Researcher: The target is a beta-ketoacyl synthase N-terminal domain-containing protein from Pseudoalteromonas.

Target sequence: MTLNVLNYAIVDEPRDKTNKQLRQELKHDFAINGRRLDNFTLTAMKAVAKIAPSLNSENRYALFSAAQYFSLELLQSLLLDLAQNTPLKPLDFVATVGNAANYYLAKQFNLAATNLFLGCTDNKLSKTLLVAELDLSEQNSDAAIIVIWQESEKTRRCYALLVELAPQQATDVNANELIAQLDAGAKTPFVVN

Starting minibinder: GIEYFKLDVVIYDSESENPEDYVKIEIEVKVDENGDFSYNIKLIRPYDISTFKKIEYIVYIRR

The predicted pose of the binder on its target:
Amino acid sequence: MTLNVLNYAIVDEPRDKTNKQLRQELKHDFAINGRRLDNFTLTAMKAVAKIAPSLNSENRYALFSAAQYFSLELLQSLLLDLAQNTPLKPLDFVATVGNAANYYLAKQFNLAATNLFLGCTDNKLSKTLLVAELDLSEQNSDAAIIVIWQESEKTRRCYALLVELAPQQATDVNANELIAQLDAGAKTPFVVN
Amino acid sequence: GIEYFKLDVVIYDSESENPEDYVKIEIEVKVDENGDFSYNIKLIRPYDISTFKKIEYIVYIRR
Repeated sequence: MTLNVLNYAIVDEPRDKTNKQLRQELKHDFAINGRRLDNFTLTAMKAVAKIAPSLNSENRYALFSAAQYFSLELLQSLLLDLAQNTPLKPLDFVATVGNAANYYLAKQFNLAATNLFLGCTDNKLSKTLLVAELDLSEQNSDAAIIVIWQESEKTRRCYALLVELAPQQATDVNANELIAQLDAGAKTPFVVN
Repeated sequence: GIEYFKLDVVIYDSESENPEDYVKIEIEVKVDENGDFSYNIKLIRPYDISTFKKIEYIVYIRR
């Protein structure tokens, strides 16, 4: 089976753009209240907002998202503390697992089906696509939103893709080339595997 | 209103073929009227991750 990419958006924000600027842009351009949301979440909100007009109110949408976690050493330390019943610093743990963004995205855009975040993977896109394909093939949702964060020292970049299950057919884009094709302005719809 | 949701966090070795090589954590998230989160964290399945070759994790959100 393959995925048909129906629409996508790319948001590329400078690291020094303030939280206030991002909230104001969301409110002005999309009428979305970003109060109290961090820039990681706001950037994804903006990316999904750009493809939200393509959503069908009769469909149930899943959300599959991925990002690299902050530090393996931090994760190991937090797990050791938990096993030893040592008080955790919840902000550090939340930053590691990236879970708040998916909650707010699902609430804002009514993504009521499967909701999964994948972390710590260097092959985030291929695994995220596979999980989405498997979930769609089980008919748990009609379509899915895929959100991928790629942050650097200079930018917060976020990709949002609207996908549905397609019958197995010739692939237009291999999964390992998908980001490069999106950056190059690939025209939708296209099939990825 | 005050909302609650739960996170199931599974931490595993993506290079292991043994399905029992994982840690499981449950995080109950309380969302107050302002949208602020607070957390209750439970270690559901302990496991020694020092042997893991490549750590990955999945977070499932449920109500």

Modeller: Every structure and every effect on binding here is a computational judgment from structure prediction, not a measurement.

Researcher: What does F5V/V31M do to the binder?

Modeller: It is predicted to destabilize the complex. Binder F5 and V31, on strands 1 and 2, both rest against target Y103. The variant cannot be placed reliably, so neither substitution can be singled out. The start remains the working design.

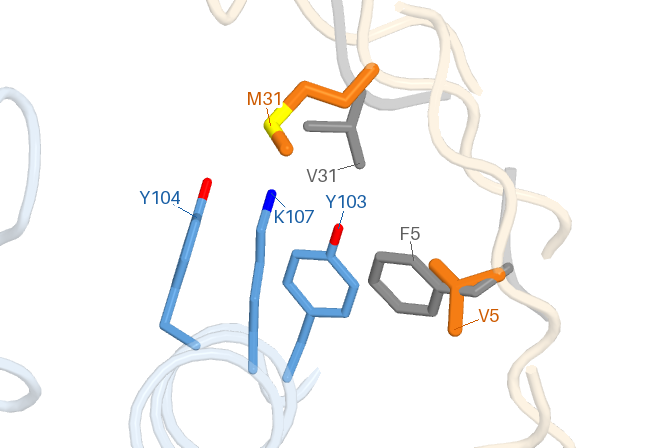
F5V/V31M near target Y103, Y104 and K107, with old side chains gray, new ones orange and target residues blue. Dashes in these pictures mark polar contacts in a single prediction; some don't hold up in repeat predictions, and the text doesn't count them.

Researcher: And N34D/Y57F?

Modeller: The calculation strongly disfavors it. Originally, binder loop residue N34 makes a backbone hydrogen bond to target R36, while Y57 on strand 4 nestles among target Y69, V97, F117, G119 and C120. Losing the tyrosine hydroxyl may matter, but the new pose is too uncertain to tell.

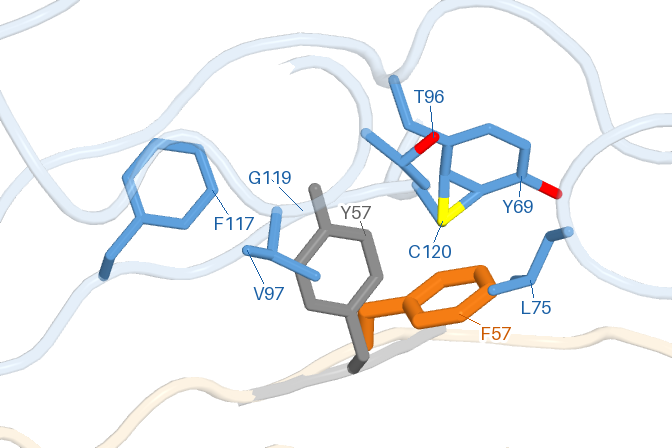
Y57F laid onto the earlier pose, among target Y69, V97, F117 and G119.

Researcher: What about F5S/S14T?

Modeller: Predicted stability is about unchanged. Serine only grazes target Y103, and loop position 14 loses its faint contact with target K127. The binder's F5 ring appears dispensable, though the working design keeps it.

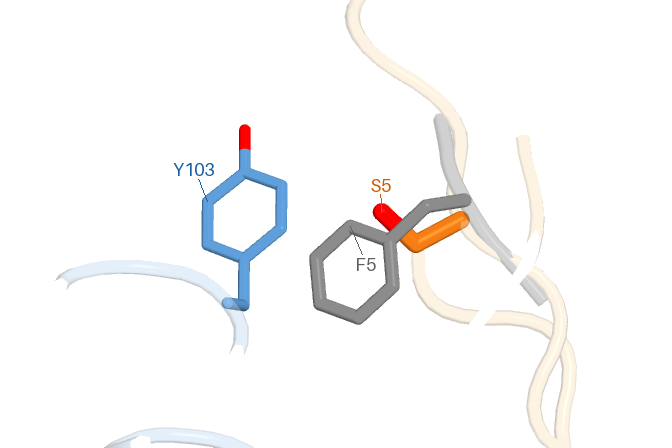
F5S beside target Y103.

Researcher: How does Y12F/I41P fare?

Modeller: It is predicted to stabilize the complex greatly and becomes the working design. On strand 3, proline keeps isoleucine's contacts with target L82 and L88 but loses F93. Binder position 12 has no steady partner before or after, while binder I58 gains target L118. These contacts do not readily explain so large a gain.

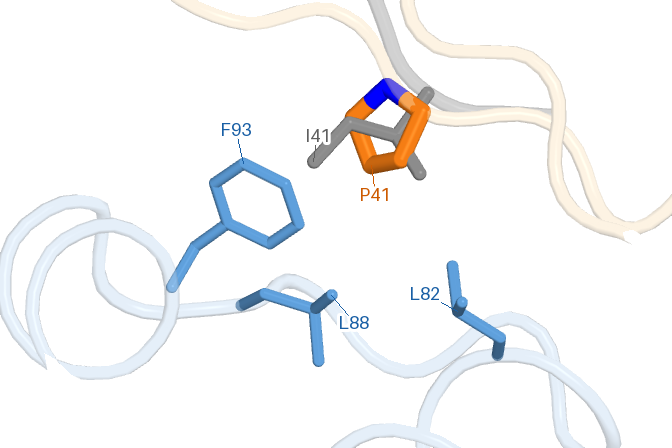
I41P with target L82, L88 and F93.

Researcher: What does F5L/I27M do on that background?

Modeller: It is disfavored by the calculation. Leucine still meets target Y103, but position 27 on strand 2 trades packing against target F93 for a glancing touch on T96. Branched isoleucine may fit that aromatic surface better than flexible methionine.

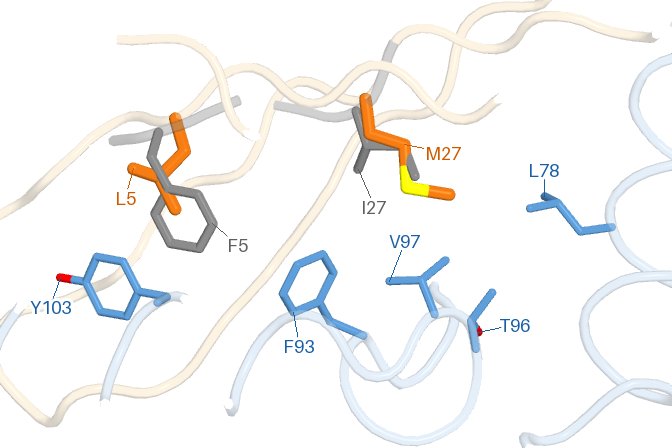
F5L/I27M near target F93, T96 and Y103.

Researcher: And N34D/R62K?

Modeller: The prediction hardly moves, so neither is kept. Binder D34 makes a backbone hydrogen bond to target R36, which asparagine only brushes in the working design, and position 62 stays without a partner. This tolerance suggests Y57F caused the earlier loss.

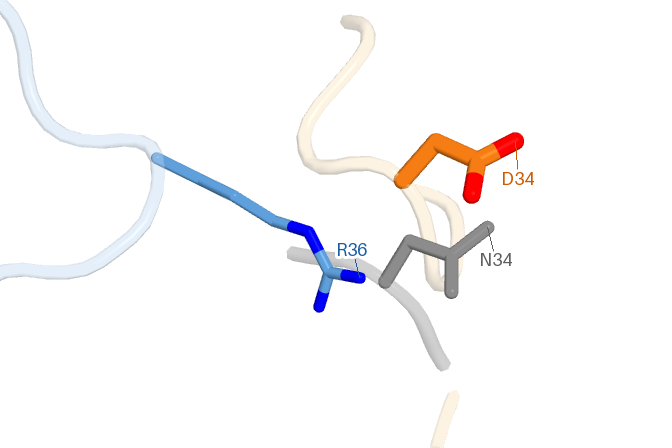
N34D beside target R36.

Researcher: What happens with E3H/G35N?

Modeller: Predicted stability falls. Binder E3, on strand 1, hydrogen-bonds to target Y103 and forms a salt bridge with K107, whereas histidine merely leans on Y103. Binder N35 adds packing and a backbone hydrogen bond with target Y104, perhaps too little to replace the charge pair.

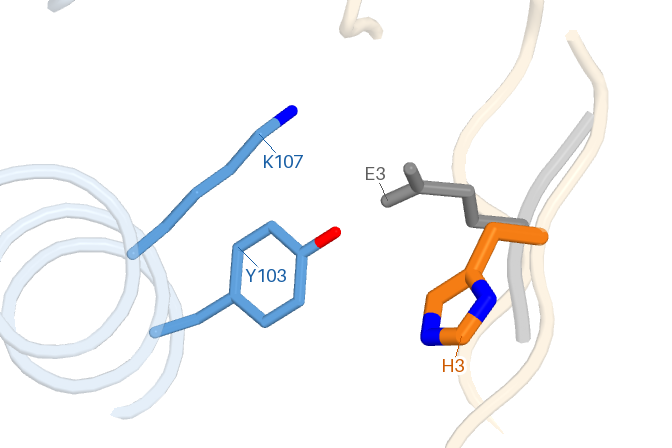
E3H with target Y103 and K107.

Researcher: And R63F alone?

Modeller: The calculation is indifferent, and arginine stays. At the binder's tail, phenylalanine lies against target Y103, A106 and K107, where arginine only skims the latter two. Added contact need not improve a design.

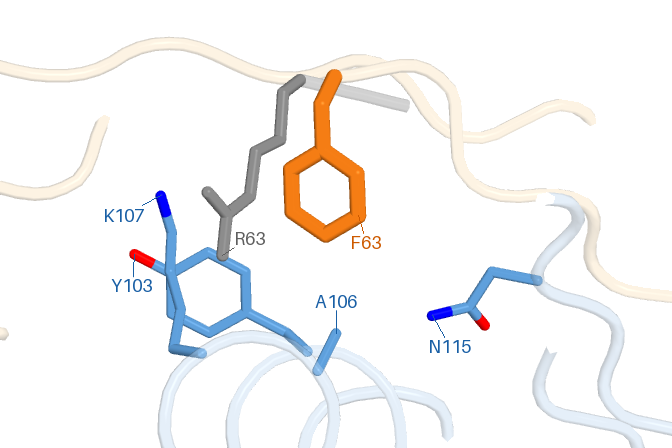
R63F near target Y103, A106 and K107.

Researcher: What about I61M?

Modeller: It is favored by the calculation and carried forward. This strand 4 position keeps its backbone hydrogen bond to target N115, while its packing moves from target N102 to Y103. Binder V31 and F37 also gain Y103, so flexible methionine may complete a hydrophobic cluster around that ring.

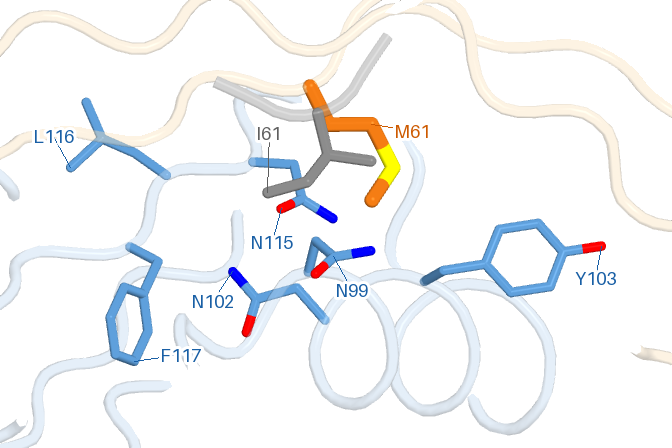
I61M among target N102, Y103 and N115.

Researcher: How does F37Y compare?

Modeller: It is predicted to destabilize the complex. On strand 3, phenylalanine covers target A100, Y103 and Y104, while tyrosine exchanges Y103 for V94. The added hydroxyl may suit this snug site poorly and displace the ring.

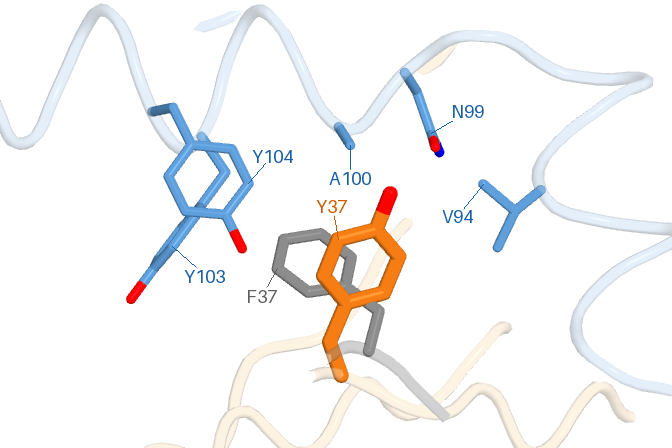
F37Y among target V94, A100, Y103 and Y104.

Researcher: And V23A/Y60K?

Modeller: The calculation favors the pair, and both join the working design. On strand 2, alanine settles against target L79, which valine scarcely meets, and binder I25 gains target L78. Position 60 on strand 4 stays peripheral, skimming target T114, N115 and now L116. A smaller residue may let strand 2 approach the helix, though neither substitution is tested alone.

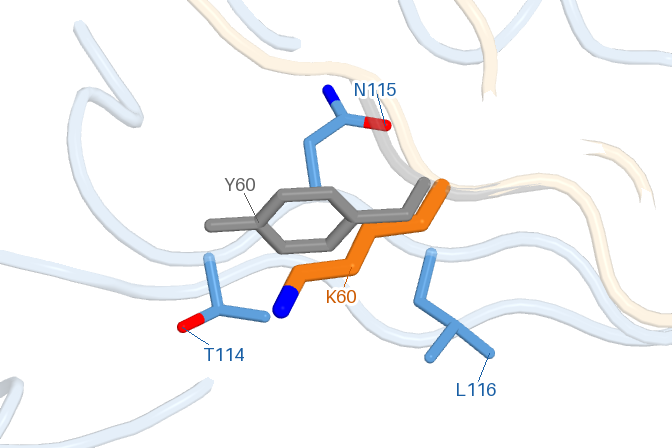
Y60K beside target T114, N115 and L116.

Researcher: What does A23L/I58F do?

Modeller: It lowers predicted stability. Phenylalanine on strand 4 adds target L118 to the existing L116 contact, but leucine only grazes target L79, and binder contacts with target L78, A83 and L91 disappear. Bulk at position 23 could be holding the binder off the helix.

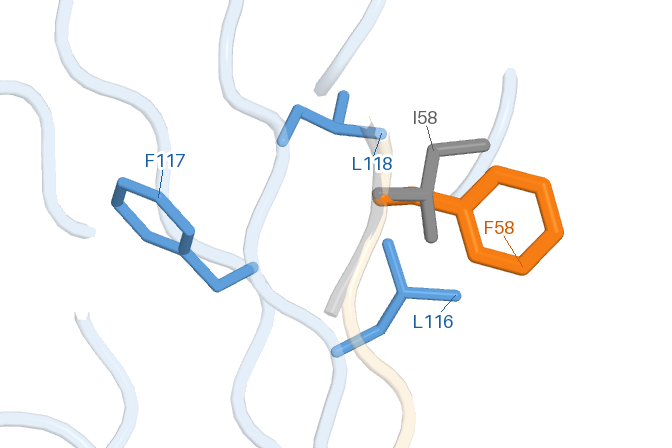
I58F near target L116, F117 and L118.

Researcher: And I55R/E56H?

Modeller: This strand 4 pair is disfavored by the calculation. Arginine retains isoleucine's contact with target L72. Histidine hydrogen-bonds to target D122 and K127, removing a like-charge encounter with the former but also the salt bridge to the latter. That lost bridge, or charge placed against leucine, may be the cost.

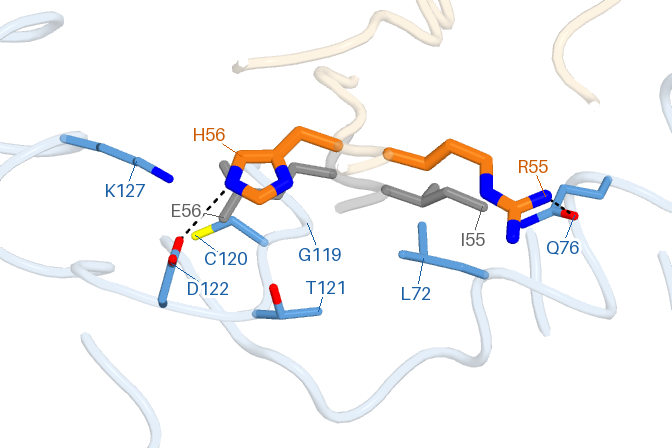
I55R/E56H with target L72, D122 and K127.

Researcher: How about V9F/Y57N?

Modeller: A large destabilization is predicted. Binder Y57 sits against target F70, V97 and F117 and pairs with the G119 backbone, while asparagine holds no steady contact. Position 9 goes from brushing target F93 to lying against F117, and the pose shifts. Removing the tyrosine plausibly removes an anchor.

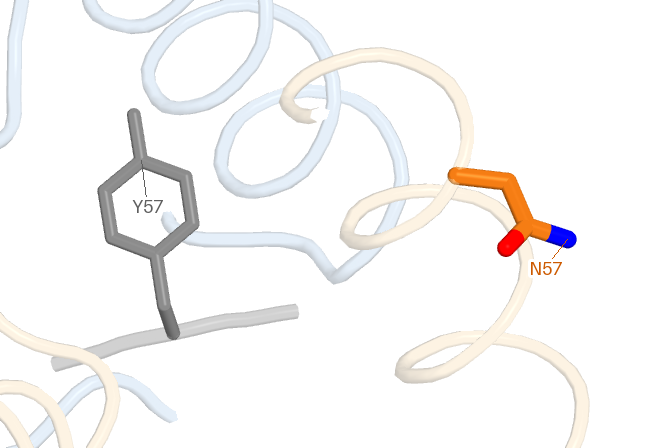
Y57N, with the old binder laid onto the new pose.

Researcher: What comes of L43M/M61H?

Modeller: It is heavily disfavored by the calculation. Position 43 on strand 3 keeps target L82 but swaps A83 for L79. Histidine preserves the backbone bond to target N115 yet loses Y103. A polar ring may disrupt the cluster there, although either substitution could contribute.

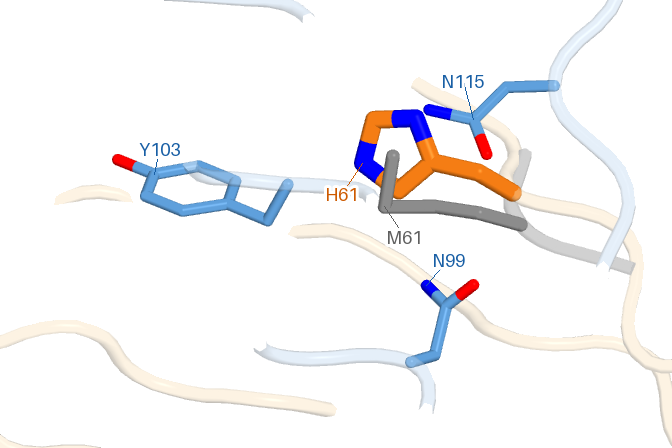
M61H near target N99, Y103 and N115.

Researcher: And N34Y/F37V?

Modeller: The complex is predicted to be less stable. Tyrosine turns a faint contact with target R36 into a backbone hydrogen bond, but valine loses target A100 and Y103, keeping only Y104. It is probably too short to replace phenylalanine.

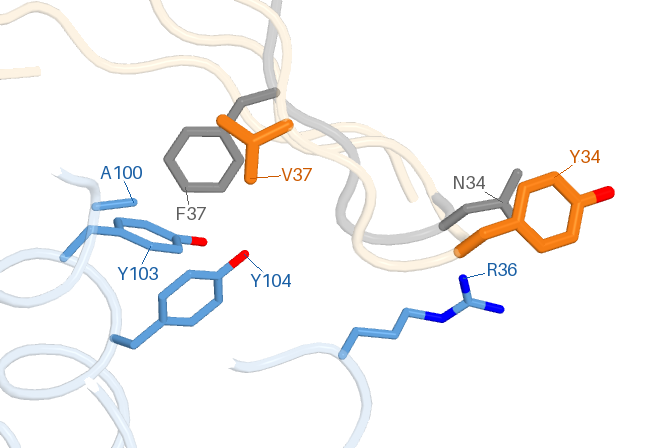
N34Y/F37V with target R36, A100, Y103 and Y104.

Researcher: What about I55V?

Modeller: It is essentially neutral in the calculation, and isoleucine stays. Both side chains contact target L72, so the smaller hydrophobic group seems sufficient.

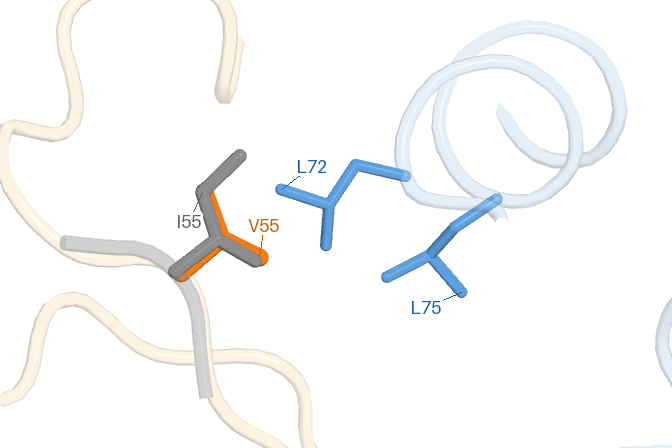
I55V beside target L72 and L75.

Researcher: And E3K/N40E?

Modeller: The calculation disfavors it. Lysine loses the salt bridge to target K107 and the hydrogen bond to Y103, while binder position 40 has no steady contact either way. As with E3H, losing the negative charge is the likely explanation.

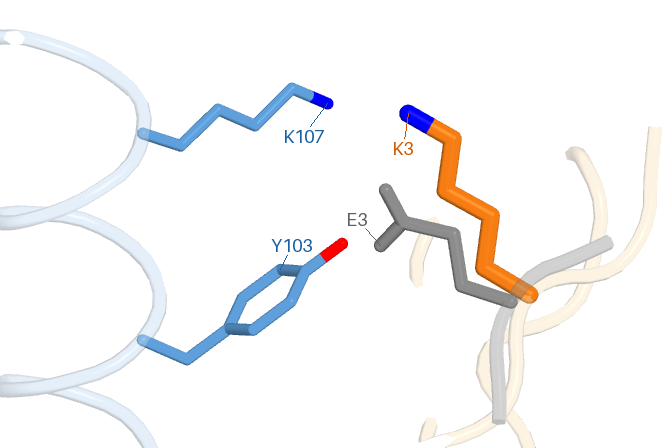
E3K near target Y103 and K107.

Researcher: Which design comes out best overall?

Modeller: The one carrying Y12F/V23A/I41P/Y60K/I61M, which is strongly favored over the start and has a confidently predicted interface.

Final sequence: GIEYFKLDVVIFDSESENPEDYAKIEIEVKVDENGDFSYNPKLIRPYDISTFKKIEYIVKMRR

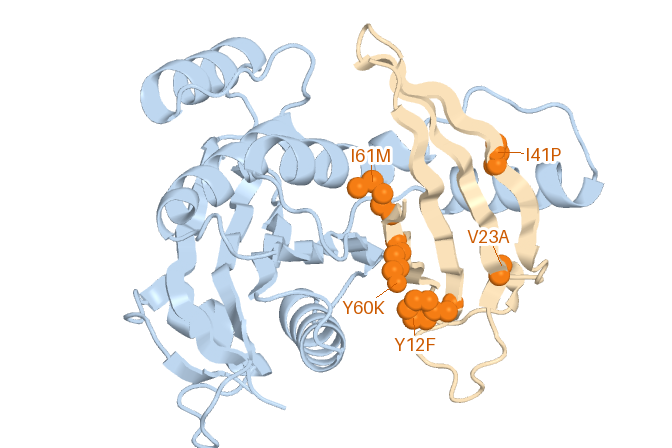
The final complex, with target pale blue, binder pale orange and side chains that differ from the start as orange spheres.

Researcher: What does this target want from a binder?

Modeller: The predictions favor a strand that pairs binder positions 57, 59 and 61 with the backbone of target G119, F117 and N115, with tyrosine at 57. Around target Y103, they favor binder F37 and M61, plus glutamate at 3 to reach target K107. Binder E56 supplies another charge pair, with target K127.

Over the hydrophobic patch running from target L78 to F93, they favor a small residue at binder position 23, alongside I25, I27, P41 and L43, although the evidence there comes from contacts and paired substitutions. Binder positions 5 and 55 appear to tolerate smaller side chains.

The calculation disfavors variants that replace binder Y57, shrink F37 or add a hydroxyl to it, put histidine at 61, or remove the acids at 3 and 56.